Designing a minibinder against a Streptomyces SDR family oxidoreductase

The target is an SDR family NAD(P)-dependent oxidoreductase from Streptomyces.

Target sequence: MPLSAYDLTGRAAFVTGAASGIGRASALLLAEAGATVHCADRDETGLRRTYDLIADAGGSSRSHPLDVTDRGQVRAAVGAAGPLDVLVAAAGIMHTSSVLETADEDLDRVLAANFKGVLYACQEVARSLTARSAPGSLITMASGAVDSASAGRHRD

Starting binder: DDDDDDVFSVDLMARIFEYILENGEVEDAEFLLEVDDKEFDIRVETETEYDEETGRPSAVIIHISVEPLDTGDVEQLVIILFLDN

A model of the two together, with the target as the first chain:
Amino acid sequence: MPLSAYDLTGRAAFVTGAASGIGRASALLLAEAGATVHCADRDETGLRRTYDLIADAGGSSRSHPLDVTDRGQVRAAVGAAGPLDVLVAAAGIMHTSSVLETADEDLDRVLAANFKGVLYACQEVARSLTARSAPGSLITMASGAVDSASAGRHRD
Amino acid sequence: DDDDDDVFSVDLMARIFEYILENGEVEDAEFLLEVDDKEFDIRVETETEYDEETGRPSAVIIHISVEPLDTGDVEQLVIILFLDN
Repeated sequence: MPLSAYDLTGRAAFVTGAASGIGRASALLLAEAGATVHCADRDETGLRRTYDLIADAGGSSRSHPLDVTDRGQVRAAVGAAGPLDVLVAAAGIMHTSSVLETADEDLDRVLAANFKGVLYACQEVARSLTARSAPGSLITMASGAVDSASAGRHRD
Repeated sequence: DDDDDDVFSVDLMARIFEYILENGEVEDAEFLLEVDDKEFDIRVETETEYDEETGRPSAVIIHISVEPLDTGDVEQLVIILFLDN
């Protein structure tokens, strides 16, 4: 496995969207590299599958059932995870699977998860770092003038 | 959906991570990967954050878009690596 050449033993990662898709794949890879992986998703069944896959491969993980559009839940999970070295905030921009089966409320949830979920994960992990080092450091990193026209994440 | 992990395999993500690790500071890159007879359009953008007090790098932010060409269902991820200063 190519990523296994990079030893993450003793490192911790937080992965949103970990119950399926590229989030799950990222969690599996990070665990294979030796990281303790904190897996976050609202889909508890998918999280259990990801947990089982990691455990069966000899890796280490912890499941955090949560709604990434709820900042308080993200903050609680990040706090429970402790020190982190890697954040992976995974989101789908648009699914073309079944437009006819997608209710307006489900579409709103997907769009909120794509934007708020990435934003809250970044902000709460950054907040956790500030609490551990220097409160002003995070604000300084976030206050730079940045172009936010793309889907990328910046701290103001 | 429940079958998203069949399309976005561990092998796909490993090749994406390997590219990023080998190429480092890539402001904007787009390339194709073929995994299991499927083609993916990959876009990667990296940004380094600096600690204003020390001037040392404090984090690397990596934006990744993954598009399977057969469906066009784009998935996006943001990776942040927190650096020991």

None of these binders has been made or assayed, so every structure and every effect on binding is a prediction.

1. F17N+V78M leaves predicted affinity about level with the starting binder, our first template. Binder F17, in helix 2, rests against target L3 and L29, whereas the small, polar asparagine only grazes L3. In strand 4, binder M78 keeps the backbone hydrogen bond to target A89 and extends its packing from V118 to C122. The binder shifts, drawing its A14 away from target L29 and its I80 away from target C122. Gains and losses may cancel, and the template stays.

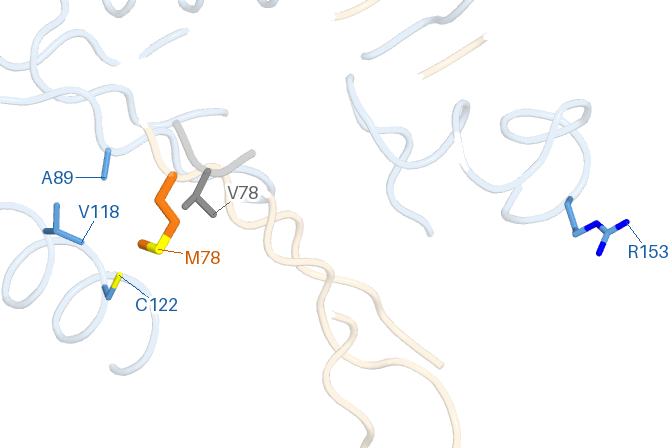
V78M with target A89, V118, C122 and R153, showing the old side chain in gray, the new one in orange and target residues in blue. These views use one predicted model apiece and draw its polar contacts as dashes; a bond that most other predictions lack is treated as absent in the text.

2. E52Q+V78F+F82L is predicted to weaken binding. Binder F82 spreads across target D85, V86, L87, V125 and L129; leucine keeps the backbone bond to D85 but packs against only D85 and L129. Binder F78 adds a contact with target A145, while Q52 gives up a marginal one with target T140. Poorer filling of the hydrophobic site around binder position 82 is a plausible cause, though it is not isolated here. The mutant is dropped.

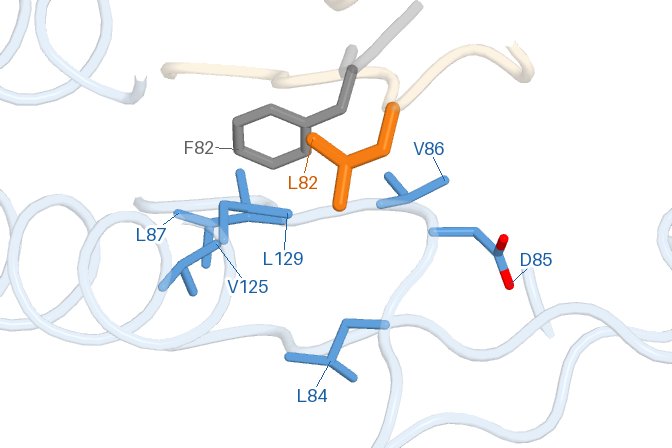
F82L with target L84, D85, V86, L87, V125 and L129.

3. With D5E+H63N, predicted affinity is essentially unchanged. Neither acidic residue at binder position 5 makes a lasting contact. Binder N63, in strand 3, meets target S148, which the histidine did not, and binder I61 and V78 pick up target A145 and A149, respectively. These extra contacts appear to be worth little, and the template is kept.

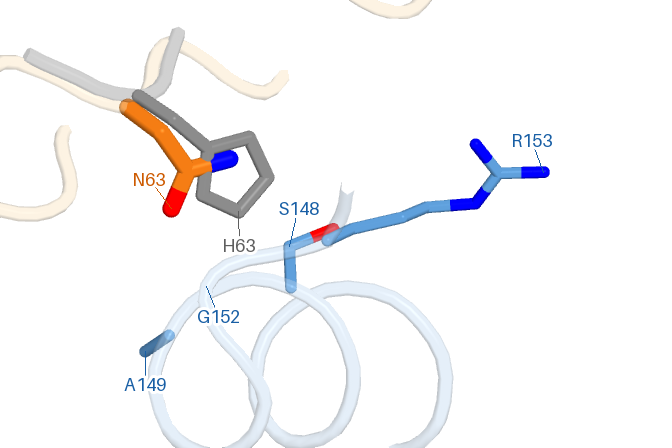
H63N beside target S148, A149, G152 and R153.

4. S9W+E75M+I80F has little effect on predicted binding. Binder S9 only brushes target A25, while tryptophan lies on G21 and I22. However, the binder moves, its F8 leaves target I22, and its M75 loses the contact glutamate had with target G92. Binder F80 meets target L87 and C122 just as isoleucine does, suggesting room for a larger hydrophobic group. Even with new salt bridges from binder D6 to target R24 and R49, the mutant does not replace the template.

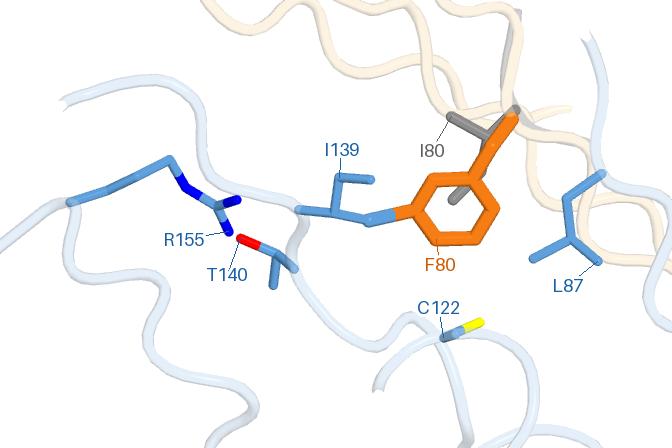
I80F among target L87, C122, I139, T140 and R155.

5. For M13Y+L77M, predicted affinity is far lower. Binder Y13 still sits on target I22 and A25, and binder M77 adds target V88 to leucine's contacts with I22 and A90. The losses are next door: binder F8 lets go of target I22, and binder V10 of target A25 and L28. Both substituted positions face target I22, so a bulkier ring and a longer chain may crowd that spot and displace their neighbors. Neither substitution is retained.

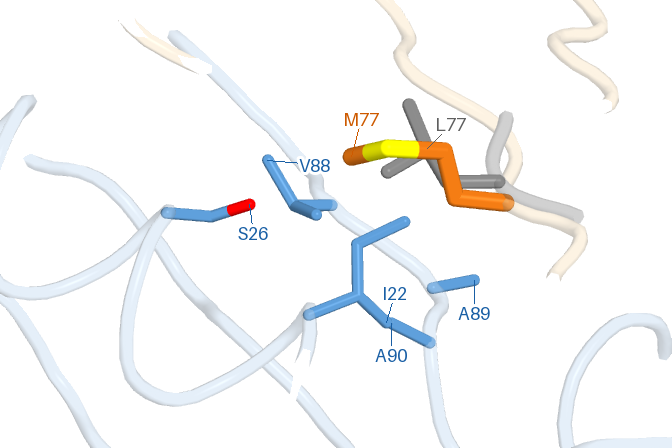
L77M with target I22, S26, V88, A89 and A90.

6. V10K+E47V is predicted to strengthen binding. Binder V10 makes purely hydrophobic contact with target A25, L28 and L29. Lysine keeps L28 and L29 and adds a salt bridge to target E32, a good match for a hydrocarbon stem with a charged tip. The binder also resettles, and its E75 gains a hydrogen bond to the backbone of target I22. Binder position 47 has no stable contact either way, making V10K the likelier contributor, although it is not tested alone. This mutant becomes the template.

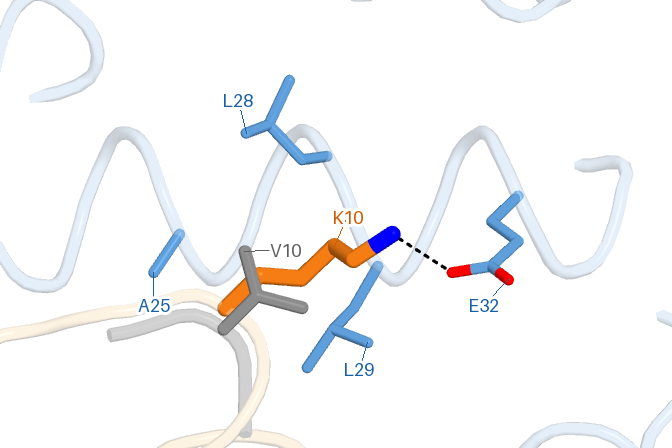
V10K with target A25, L28, L29 and E32.

7. E18I+E22Y+E45A gives lower predicted affinity than the new template. Binder I18 adds target P2 to the existing L3 contact, and binder Y22 just reaches target M1; binder position 45 stays out of the interface. Meanwhile the binder shifts and its F82 loses target M141. Chain ends are often mobile, so packing on the target's N-terminus may offer little in return. The substitutions are discarded.

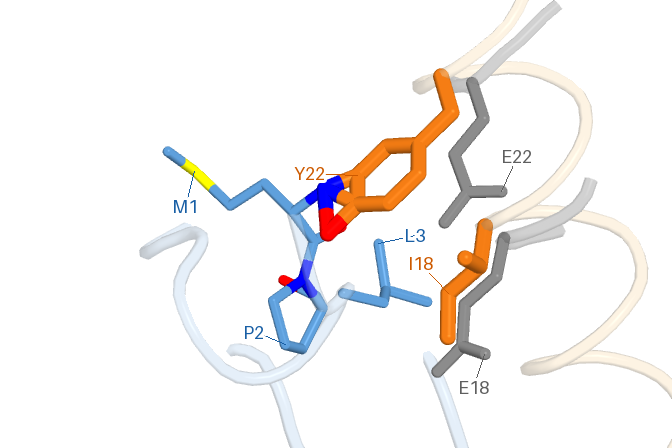
E18I and E22Y near target M1, P2 and L3.

8. E25D+E45P is predicted to weaken binding greatly. Neither binder position holds a target contact before or after, so contacts do not explain the result. Proline lacks a backbone NH and fits poorly in most strands; it might distort binder strand 2, or the shorter D25 might alter its loop. Either could account for the binder's shifted placement. The template stands.

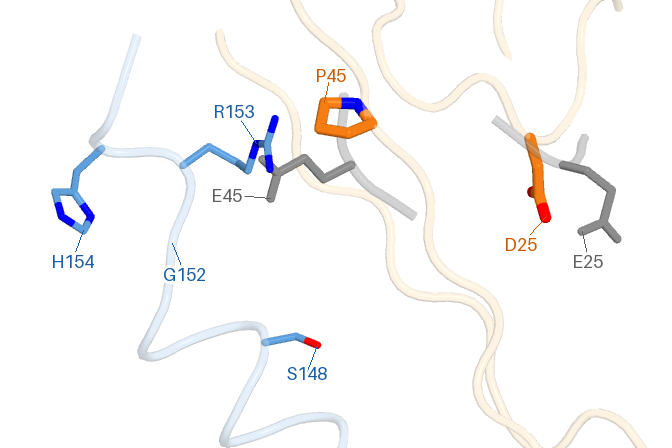
E45P and E25D, with target S148, G152, R153 and H154.

9. With L21G+L77A+I80M, predicted affinity is higher. Binder G21 gives up leucine's contact with target Y6, and binder A77 keeps target A90 but no longer reaches I22. Binder M80 preserves the backbone bond to target L87 and the packing on L87 and C122. As the binder adjusts, its V66 meets target I22, its D5 forms a salt bridge with target R49, and its D84 regains one with target R11. Smaller side chains may allow a better overall fit, but no single substitution can be credited. All three enter the template.

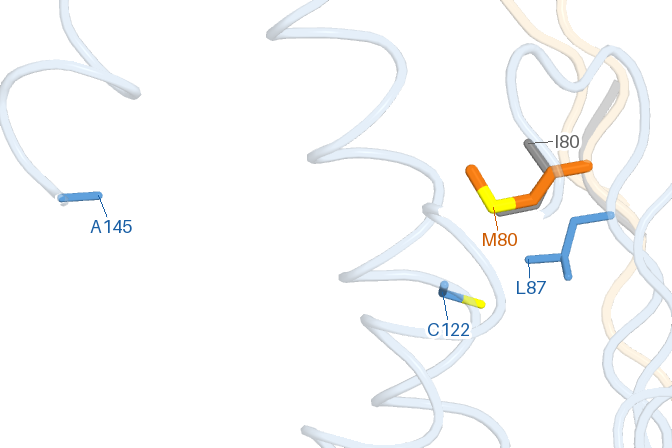
I80M with target L87, C122 and A145.

10. E25D+A59I lowers predicted affinity sharply. Binder I59 reaches target A126 and L138, where alanine had no lasting contact, and binder position 25 still has none. The binder adopts a different orientation, however, so this new hydrophobic packing may come at the expense of the earlier fit. E25D has now appeared in two large losses, though never alone. The mutant is set aside.

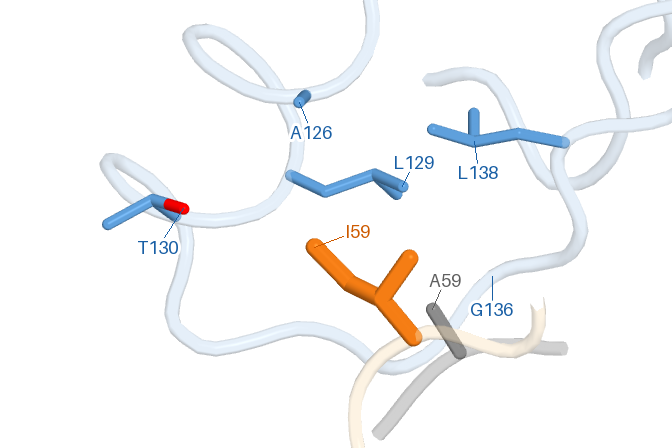
A59I with target A126, L129, T130, G136 and L138, the old binder overlaid on the new pose.

11. A14S+I61T+D84E is predicted to weaken binding. Binder S14 stays against target L29, placing a hydroxyl by a hydrophobic side chain, and binder position 61 has no stable contact in either form. Binder E84 loses aspartate's salt bridge to target R11, while also leaving the like-charged target D85. The binder shifts, and its D5 separates from target R24 and R49. The lost ion pairs plausibly outweigh a new hydrogen bond from binder D6 to the backbone of target G21. The template is unchanged.

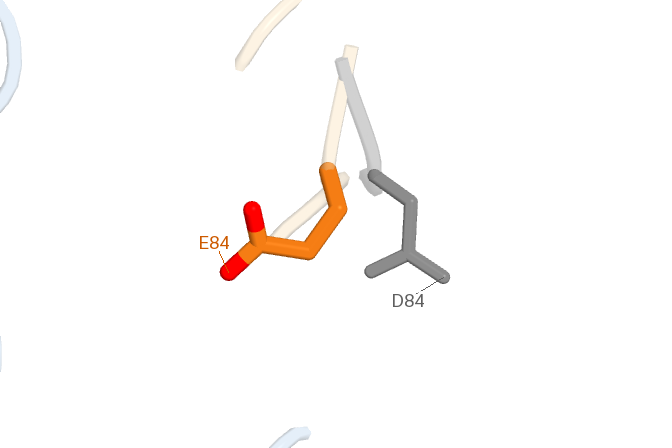
D84E with the old binder overlaid on the new pose and no target residue near enough to draw.

12. For H63N+F82G+D84E, predicted affinity is much lower. Glycine at binder position 82 loses both the ring's packing on target D85, V86, V125 and L129 and the backbone bond to D85. Binder E84 again misses target R11, and the binder docks differently, with its N63 hydrogen-bonded to target T140. Together with mutant 2, this suggests that F82 anchors the end of binder strand 4. Nothing is carried forward.

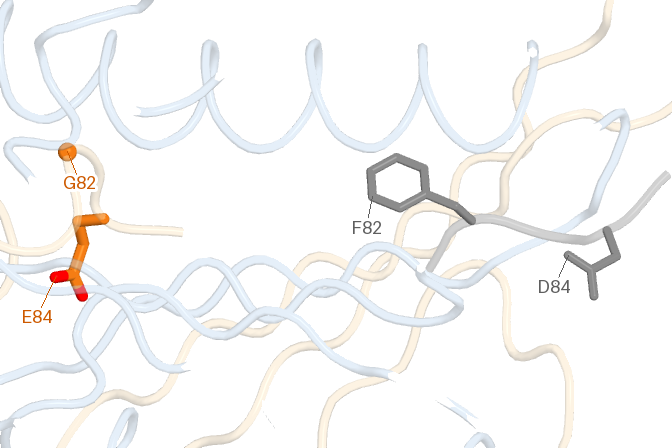
F82G and D84E, with the old binder superposed on the new pose and no target residue within drawing range.

13. Predicted affinity for E45P+I61T is lower than for the template, which is kept. Neither binder position engages the target steadily before or after, so the effect is probably indirect. The binder moves, its A77 gains target I22, and its D5 loses the salt bridges to target R24 and R49. Substitutions in binder strands 2 and 3 may change how the fold presents its binding surface.

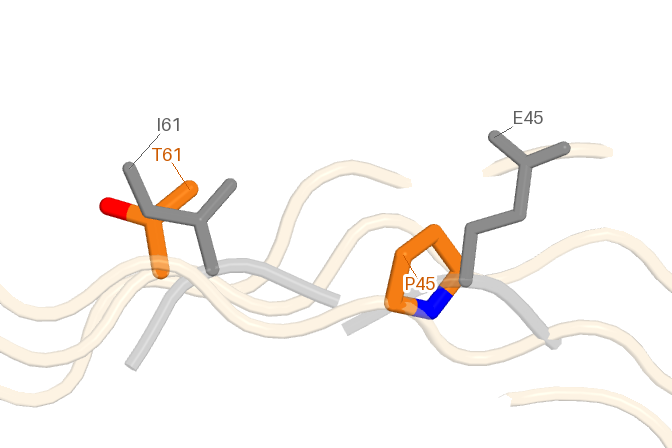
I61T and E45P, with no target residue close enough to show.

14. K10W+E75L+A77M is predicted to weaken binding severely. The mutant cannot be placed reliably on the target, so its contacts are unknown. In the template, binder K10 pairs with target E32, binder E75 hydrogen-bonds to the backbone of target I22, and binder A77 sits on target A90. Tryptophan cannot form that salt bridge, leucine's side chain cannot hydrogen-bond, and methionine needs more room than alanine. Any of these could contribute, and the mutant is rejected.

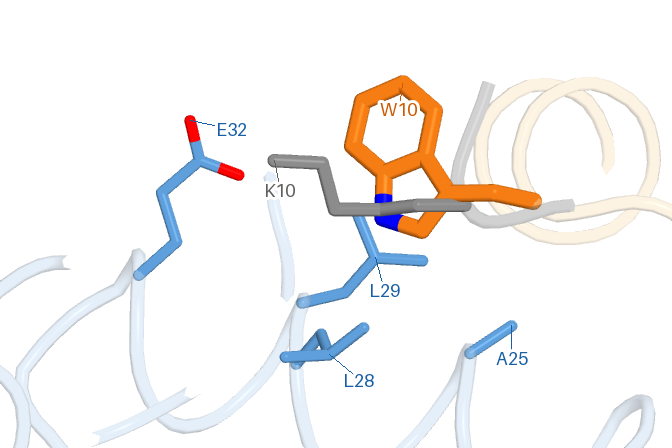
K10W with target A25, L28, L29 and E32.

15. With E45P+V74I, predicted affinity is lower. Binder V74 makes a backbone hydrogen bond with target I93, whereas isoleucine only skims I93 and M94. Binder P45 makes no lasting contact, and binder D5 loses its salt bridge to target R49. The missing backbone bond may matter, but every mutant containing E45P has fared worse, so V74I cannot be singled out. The template is retained.

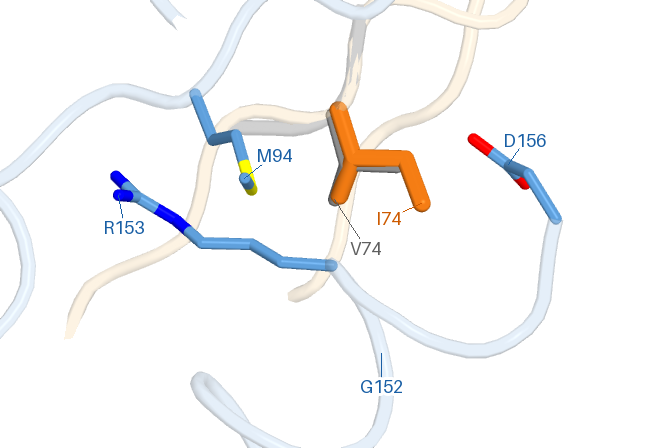
V74I with target M94, G152, R153 and D156, the old binder overlaid on the new pose.

The best design is mutant 9, which carries V10K+L21G+E47V+L77A+I80M relative to the starting binder. Its predicted affinity is far higher than at the start, and its interface is modelled with confidence.

Final binder: DDDDDDVFSKDLMARIFEYIGENGEVEDAEFLLEVDDKEFDIRVETVTEYDEETGRPSAVIIHISVEPLDTGDVEQAVIMLFLDN

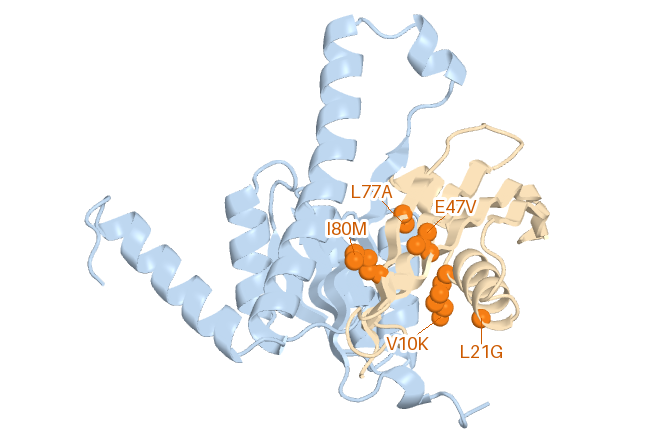
The whole final complex, with the target in pale blue, the binder in pale orange and side chains that differ from the start as orange spheres.

The predictions favor a binder that pairs a strand with the target's own. Binder V74, Q76, V78, M80 and F82 make backbone hydrogen bonds to target I93, A91, A89, L87 and D85, respectively. Along this strand, the favored side chains are a large aromatic at 82, facing target V125 and L129, and hydrophobic groups at 78 through 81. Binder position 80 appears to accept isoleucine, phenylalanine or methionine, and alanine suffices at 77.

Against the target helix, the models favor hydrophobic binder residues F8, M13, A14 and F17 over target I22, A25 and L29, with lysine at binder position 10 reaching target E32. Acidic side chains complete the interface: binder D5 pairs with target R24 and R49, binder D84 with target R11, and binder E75 with the backbone of target I22.

The predictions disfavor binders with a smaller side chain at 82, methionine at 77, glutamate at 84, proline at 45 or aspartate at 25, as well as those that trade K10 and E75 for hydrophobic residues. Each of these was seen only alongside other substitutions, so its individual cost remains an inference.